# Minibinder variants against an AMP-binding enzyme C-terminal domain-containing protein

The target was an AMP-binding enzyme C-terminal domain-containing protein, possibly a single domain of it.

Target sequence: MTLDADTGKRELPVGEIGEIIIKGPQVMKGYWKMPTETANALRVGPDGQPGWFYSGDIGYMDEDGYFHIVDRKKDMIIVSGYNVYPAEVEAVLFEHPKVREAAVVGVPDPRRGETVKAFIVLKEGETATEEEIIGFCRERMAAYRAPRIVEFRTDLPKSIIGKVLRRTLREEEAQRAQAAE

Starting binder sequence: GPLPRAEFVVDGPNGGVIRVTARSDDPDTVDVEMRNDDGLTHRITVPGDKPLPPPKSEEQDDIFRLARIARAFFLSRVLGDPNVSDALAPHAF

Computed backbone of the complex, before any changes:
């Protein structure tokens, strides 16, 4: 099941993105023990019953019934009260013909709460400006979702399974912002 | 016969995916496999009834997070569906 991330109360249709929640087993207590960290995450769900595990992940269910995780809820960027999911912005950036790798994070912004920052690794031999990347996104998404800041890099930190490590990038950004004060 | 399992997908922004599969024939553990489209595979065995230790890095935090979700899916699908294999009924695995 997926829930609307804004309300936490409305079940979403197939294909719509929201927080993934999972009904935990209750009847089979004699066969499995509920792990403590899973039990601590169990809450009352939209059916008014206890035993729902709130994953802390954003995703959707496809037409075949498989769940797809697209982002962590804590990686969600809030721009002037609007939710921006890094994966949605990254998907647009990957359509850019010069982009090899992209990662998106939120950074503090006095006017908006947060704003969107993109880290870009260009394909070999390519050059681009910040304005080119921002403009490409603005043509393909609502302005509040588009990056306002672009940093070009030669590589991005990645996990053993190939996912970009956004917390590492956010920590680097926080250190840079502190040093600039 | 084949072991009961649960599966979900982690989407990449370029259309690539990581398939995460959980299965178990042991009430004390759940085996989790993570496979990307390039065939790169990571396997971890997690306790069925105990918390995972604190992660020591963001990479380990991501691996442990996916493993906990995979364990939750496995427990929900295997234990919560009365039509899951009778071979698991005594141990739910």
């Amino acid at each position: 099941m997926t829930l609307d991330a804004d309300t936490g109360k409305r079940e979403l249709p197939v294909g719509e993105i929201g927080e993934i929640i999972i009904k935990g087993p209750q009847v089979m207590k004699g066969y499995w023990k509920m792990p403590t960290e899973t039990a601590n995450a169990l809450r009352v769900g939209p059916d008014g019953q206890p035993g729902w595990f709130y994953s802390g992940d954003i995703g959707y269910m496809d037409e075949d019934g498989y769940f797809h995780i697209v982002d962590r809820k804590k990686d969600m960027i809030i721009v002037s009260g609007y939710n921006v999911y890094p994966a949605e912005v990254e998907a647009v950036l990957f359509e850019h013909p010069k982009v090899r790798e992209a990662a998106v994070v939120g950074v503090p912004d006095p006017r908006r709460g947060e704003t969107v920052k993109a880290f870009i690794v260009l394909k070999e031999g390519e050059t681009a400006t910040e304005e080119e990347i921002i403009g490409f996104c603005r043509e393909r998404m609502a302005a509040y979702r588009a990056p306002r800041i672009v940093e070009f890099r030669t590589d991005l930190p990645k996990s053993i399974i190939g996912k970009v490590l956004r917390r590492t990038l956010r920590e680097e950004e926080a250190q840079r912002a502190q040093a600039a004060e | 016969g084949p072991l009961p399992r649960a599966e979900f997908v982690v989407d990449g922004p370029n259309g690539g995916v990581i398939r995460v599969t959980a299965r178990s024939d042991d009430p004390d553990t759940v085996d989790v496999e993570m496979r990307n489209d390039d065939g790169l595979t990571h396997r971890i065995t997690v306790p069925g009834d105990k918390p995972l230790p604190p992660p020591k890095s963001e990479e380990q935090d991501d691996i442990f997070r996916l493993a906990r979700i995979a364990r939750a899916f496995f427990l929900s699908r295997v234990l919560g569906d009365p039509n899951v294999s009778d071979a698991l009924a005594p141990h739910a695995f």

All structures and changes in binding described here were predicted by computation, and none was measured.

## Trial 1: R65Y

R65Y, in the binder's helix, was predicted to be very harmful relative to the starting design, which served as the first baseline. Binder R65 had lain against target D57 and R72 and formed a salt bridge with D57, despite the nearby positive charges of target R72 and K163. Tyrosine cannot supply that bridge, which may explain the result, although the variant could not be placed reliably on the target.

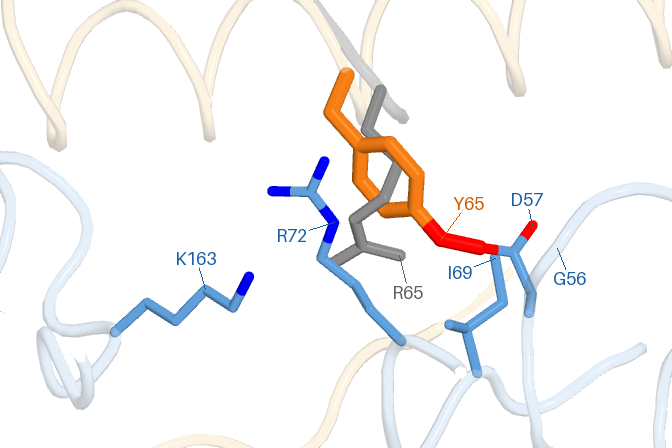
R65Y near target D57, R72 and K163, with the old side chain in gray, the new one in orange and target residues in blue. These views use one predicted model apiece and draw its polar contacts as dashes; some don't hold up in repeat predictions, and the text doesn't count them.

## Trial 2: R65V and F74P

With the helix mutations R65V and F74P, predicted affinity was much lower. Valine removed the charge that had paired with target D57. Binder F74 had made no consistent contact, but proline can disrupt a helix wherever the side chain points. Either mutation could have been responsible, and the modelled complex was too uncertain to show new contacts.

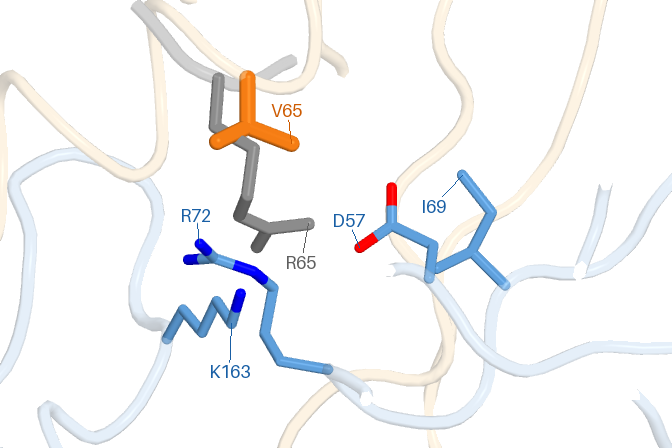
R65V with target D57, I69, R72 and K163.

## Trial 3: P51K and L75K

P51K in a loop and L75K in the helix were together expected to hurt. Binder P51 had only grazed target E37, as binder L75 had target P25. Such light contacts did not explain the loss, and no dependable binding arrangement emerged for the variant.

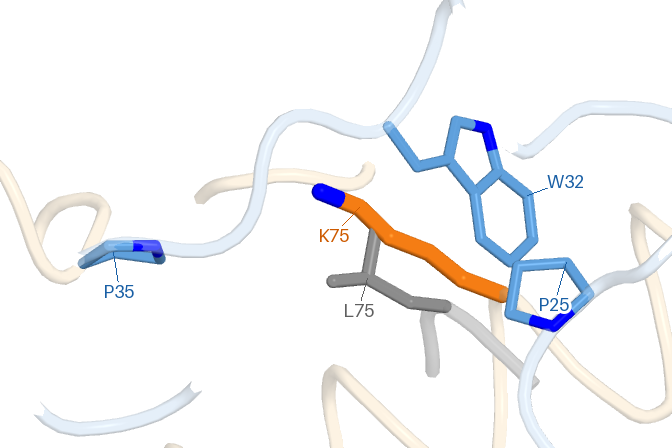
L75K beside target P25, W32 and P35.

## Trial 4: K50E and R65K

The variant carrying K50E and R65K was predicted to bind more weakly. Binder K50, in a loop, had scarcely reached target E37. Lysine at binder position 65 kept the positive charge but may have matched target D57 less well than arginine's broad guanidinium group. This remained tentative, since the mutations came together and the binder's placement was uncertain.

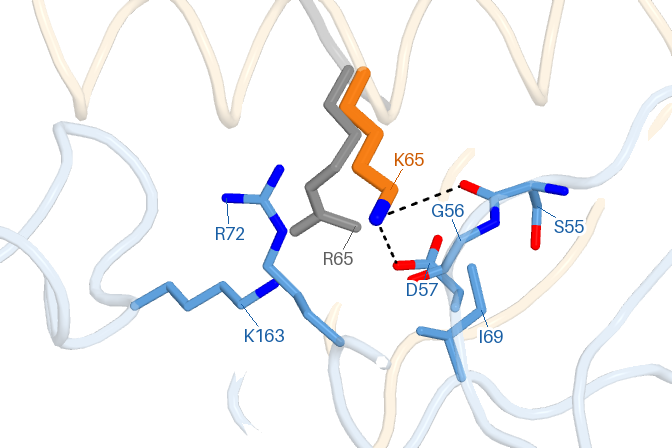
R65K among target S55, D57, R72 and K163.

## Trial 5: G48R

The loop mutation G48R was predicted to be very helpful, and it entered the baseline. Neither glycine nor arginine made a lasting contact with the target. The binder shifted, separating binder I69 from target I69 and binder L79 from target P25. The contacts did not account for the gain, though replacing a flexible glycine might have changed the loop's preferred shape.

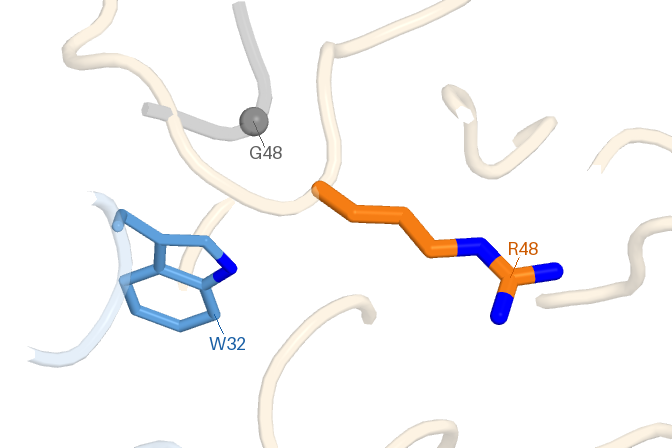
G48R shown with target W32.

## Trial 6: D86V

D86V, in the binder's fifth strand, left predicted affinity about the same and was not kept. The aspartate had rested against target I22 and F67, whereas valine only brushed target I20, I21 and F67. The binder moved, gaining packing with target G30, Y31 and Y54 while losing some with S55 and I22, changes that may have offset one another.

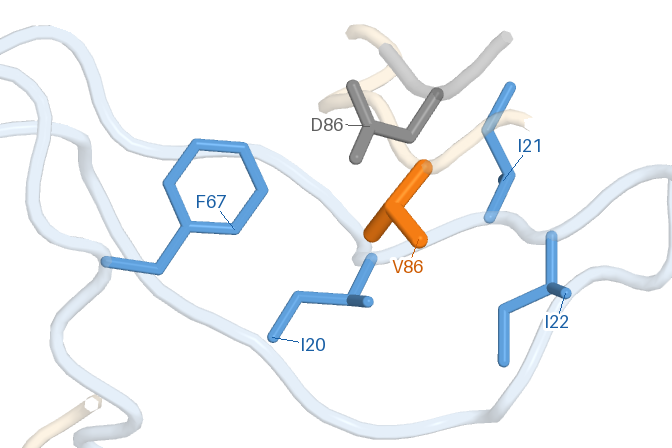
D86V next to target I20, I21, I22 and F67.

## Trial 7: G12E

G12E, in the first strand, was expected to help and joined G48R in the baseline. The glycine had no stable partner, while glutamate just reached target G162 and K163. Attraction between the acid and the lysine was a plausible reason, although the modelled contact was light.

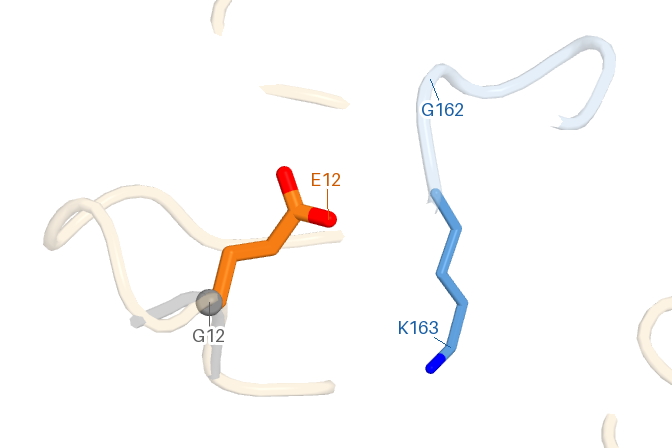
G12E near target G162 and K163.

## Trial 8: L40I and R68N

Combining L40I in the fourth strand with R68N in the helix lowered predicted affinity. Binder L40 had skimmed target I160, I161 and G162, and isoleucine reached only I160. Binder R68 had no settled contact in this baseline, and asparagine grazed target Y31.

Elsewhere, binder D61 lost its salt bridge with target R72, and binder I18 left target K163. These losses may have outweighed new contacts made by binder E12 and N14, but neither mutation could be singled out.

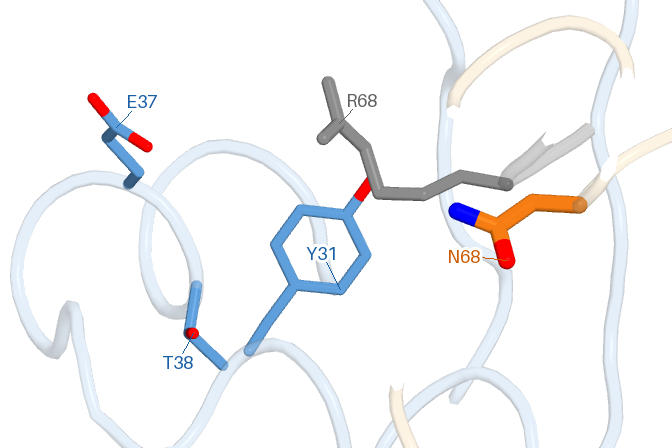
R68N with target Y31, E37 and T38.

## Trial 9: D11S

The first-strand mutation D11S was predicted to weaken binding greatly. Binder D11 had hydrogen-bonded to target Y60 and H68 and packed against them and V70. Serine kept the bond to target H68 and the backbone pairing with target I69, but lost the Y60 bond and the packing. Strand pairing alone therefore seemed insufficient, and the site appeared to favor aspartate's longer reach and perhaps its charge.

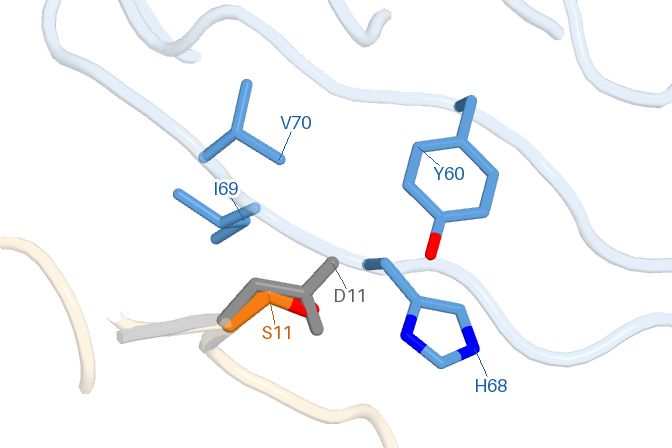
D11S facing target Y60, H68, I69 and V70.

## Trial 10: E58I

E58I, in the helix, was predicted to be harmful. Binder E58 had hydrogen-bonded to the backbone of target R166, R167 and T168 and to the T168 side chain, as a carboxylate does when it caps the start of a helix. Isoleucine packed against target L165, R167 and T168 but could make none of those bonds, a likely cause of the decline. The binder also shifted, exchanging the salt bridge from its D62 to target R72 for one from its R68 to target E37.

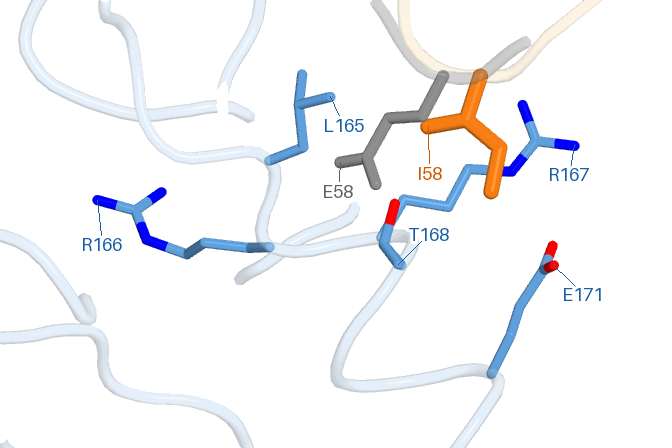
E58I beside target L165, R166, R167 and T168.

## Trial 11: D62L and D86V

With D62L in the helix and D86V in the fifth strand, the binder was predicted to bind more tightly, and both mutations passed into the baseline. Binder position 62 gave up a salt bridge with target R72 to pack against target I161 and K163. Binder D86 had no persistent contact by this stage, whereas valine met target F67. New packing also appeared against target I20, M34 and M61.

Better burial of nonpolar surface was a reasonable explanation. The neutral result for D86V alone in trial 6 hinted at a role for D62L, but that baseline differed, so the credit stayed with the pair.

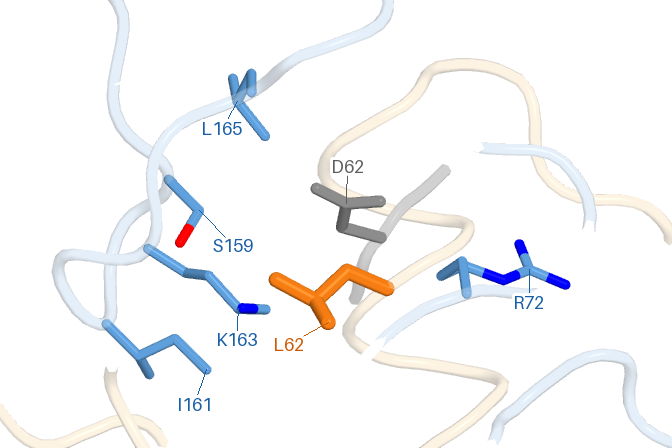
D62L among target R72, I161, K163 and L165.

## Trial 12: F8D and D11M

F8D and D11M, both in the first strand, were expected to hurt badly. Binder F8 had covered target F67 and I69, while its replacement only grazed target Y66. Methionine at binder position 11 touched target I69 but lost the hydrogen bonds of D11. Between them, binder V9 lost its backbone pairing with target F67 and I69, suggesting that the mutations together had loosened the strand from the target.

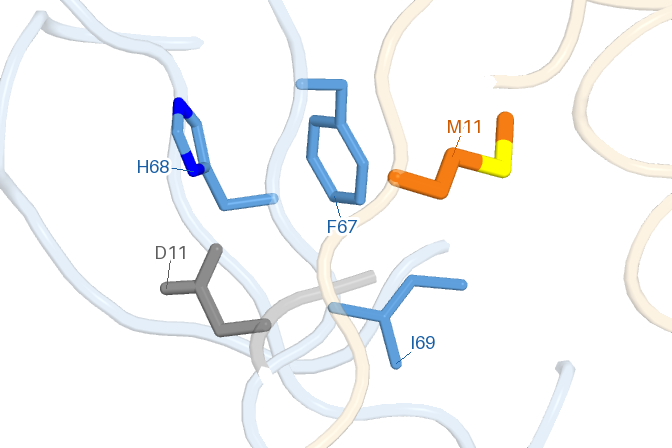
D11M with target F67, H68 and I69, the old binder superimposed on the new pose.

## Trial 13: E58Y and R65K

Predicted affinity fell sharply with the helix mutations E58Y and R65K. Tyrosine still lay against target L165 and R167 but, like isoleucine earlier, lacked glutamate's hydrogen bonds. Lysine made no salt bridge with target D57 and sat near the like charges of target R72 and K74. Each mutation removed polar interactions, so both may have contributed.

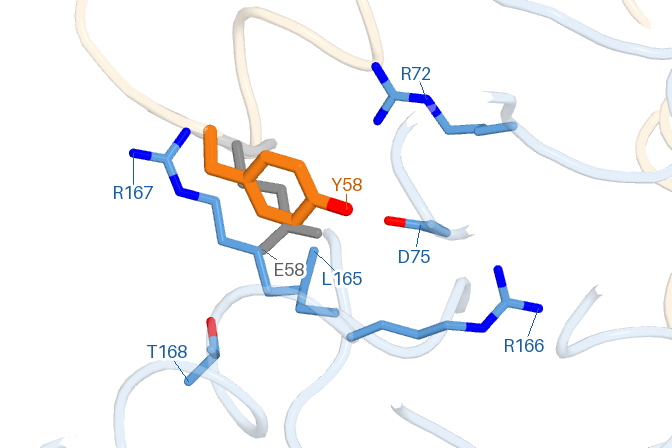
E58Y near target L165, R166, R167 and T168.

## Trial 14: R68A

R68A, in the helix, was predicted to be harmless, but it brought no clear gain and was not carried forward. Alanine touched target Y31 as arginine had. A binder loop gained packing with target W32 and a backbone hydrogen bond with target K33, while losing contact with target M34. The long, charged side chain appeared dispensable here.

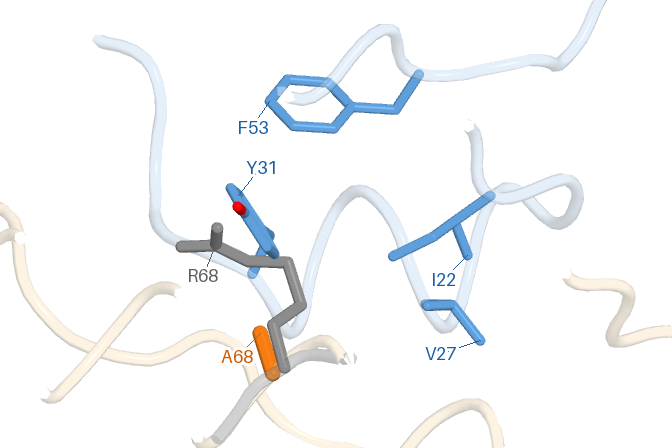
R68A with target I22, V27, Y31 and F53.

## Trial 15: E7R and D11N

The first-strand pair E7R and D11N gave a lower predicted affinity. Arginine still packed against target Y66, and asparagine preserved aspartate's contacts, including the hydrogen bonds to target Y60 and H68. Binder R68 did leave target Y31, but the contacts otherwise offered little explanation. Both mutations made the strand more positive, so an electrostatic cost was possible.

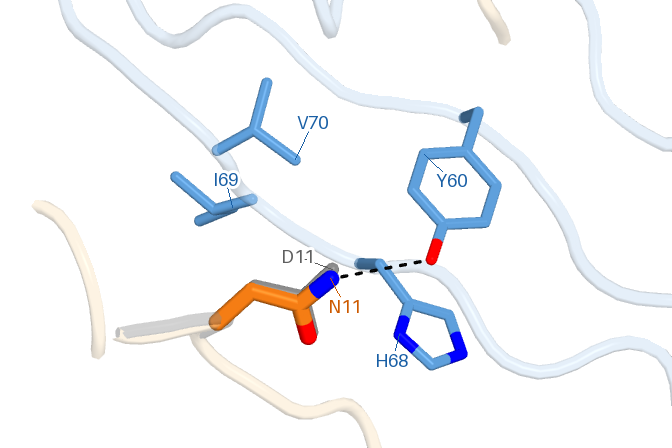
D11N facing target Y60, H68, I69 and V70.

## Trial 16: V9P and R65I

V9P in the first strand, together with R65I in the helix, was predicted to be severely harmful. Proline, which has no backbone NH to donate, stayed against target H68 but lost valine's backbone pairing with target F67 and I69. Neighboring binder E7 and F8 also parted from target Y66 and F67, respectively. Isoleucine touched target D57 without the salt bridge. The shares of the strand and helix changes could not be separated.

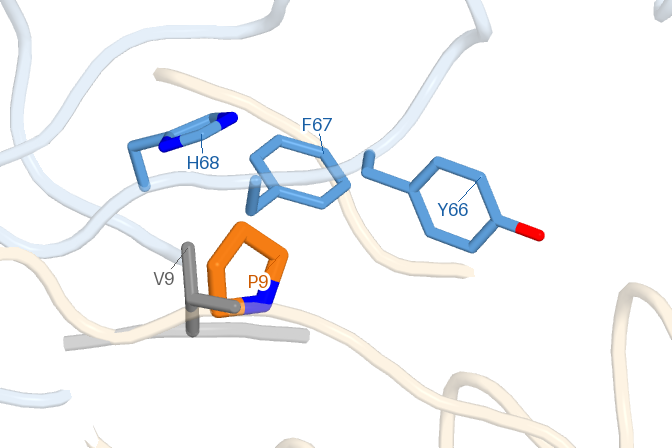
V9P alongside target Y66, F67 and H68.

## Trial 17: A87V

A87V, in the fifth strand, made no appreciable difference to predicted affinity, and the baseline stood. Like alanine, valine packed against target E11, I21 and W52 and paired with the backbone of target I21. The site apparently had room for the larger side chain without rewarding it.

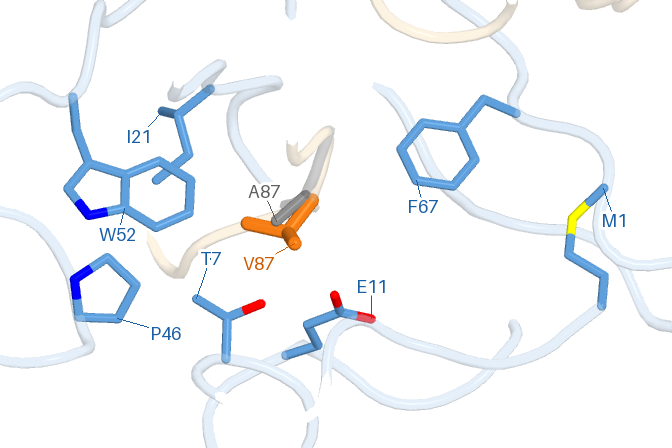
A87V among target E11, I21 and W52.

## The design with G12E, G48R, D62L and D86V

The best design overall was the baseline set in trial 11. It was predicted to bind much more tightly than the start, and its interface was modelled with confidence.

Final binder sequence: GPLPRAEFVVDEPNGGVIRVTARSDDPDTVDVEMRNDDGLTHRITVPRDKPLPPPKSEEQDLIFRLARIARAFFLSRVLGDPNVSVALAPHAF

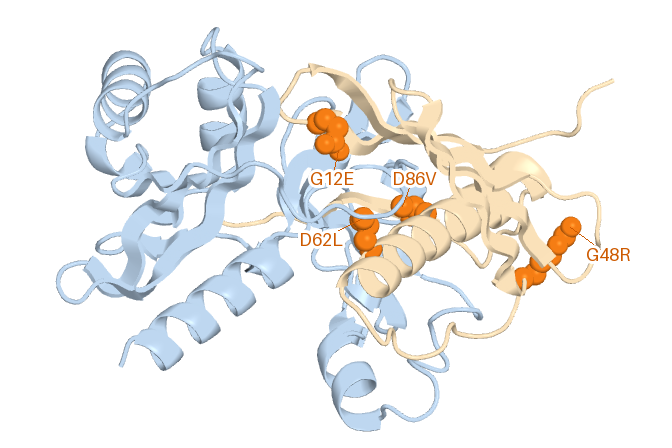
The whole final complex, with the target in pale blue, the binder in pale orange and side chains that differ from the start as orange spheres.

## What this target wants from a binder

The predictions favored a first strand paired with target F67 and I69 through the backbones of binder V9 and D11, with nonpolar F8 and V10 alongside. Binder position 11 did best as aspartate, reaching target Y60 and H68, and glutamate at position 12 formed a salt bridge with target K163 in the final model.

In the binder's helix, they favored glutamate at 58 for the backbone of target R166 to T168, and arginine at 65 for target D57. Every variant that replaced either had lower predicted affinity. Nonpolar binder L62 and V86, against target I161 and F67 respectively, were favored as a pair, and the fifth strand added backbone pairing with target E19, I21 and K23. Arginine at binder position 48 was strongly favored over glycine without a lasting contact, while position 68 tolerated alanine and 87 tolerated valine.

The predictions argued against shortening binder D11 or trading the charged groups of binder E58 and R65 for nonpolar or aromatic ones. On the weaker evidence of paired mutations, they also argued against lysine at binder position 65, an acid at 8, added positive charge on the first strand, and proline within that strand or the helix.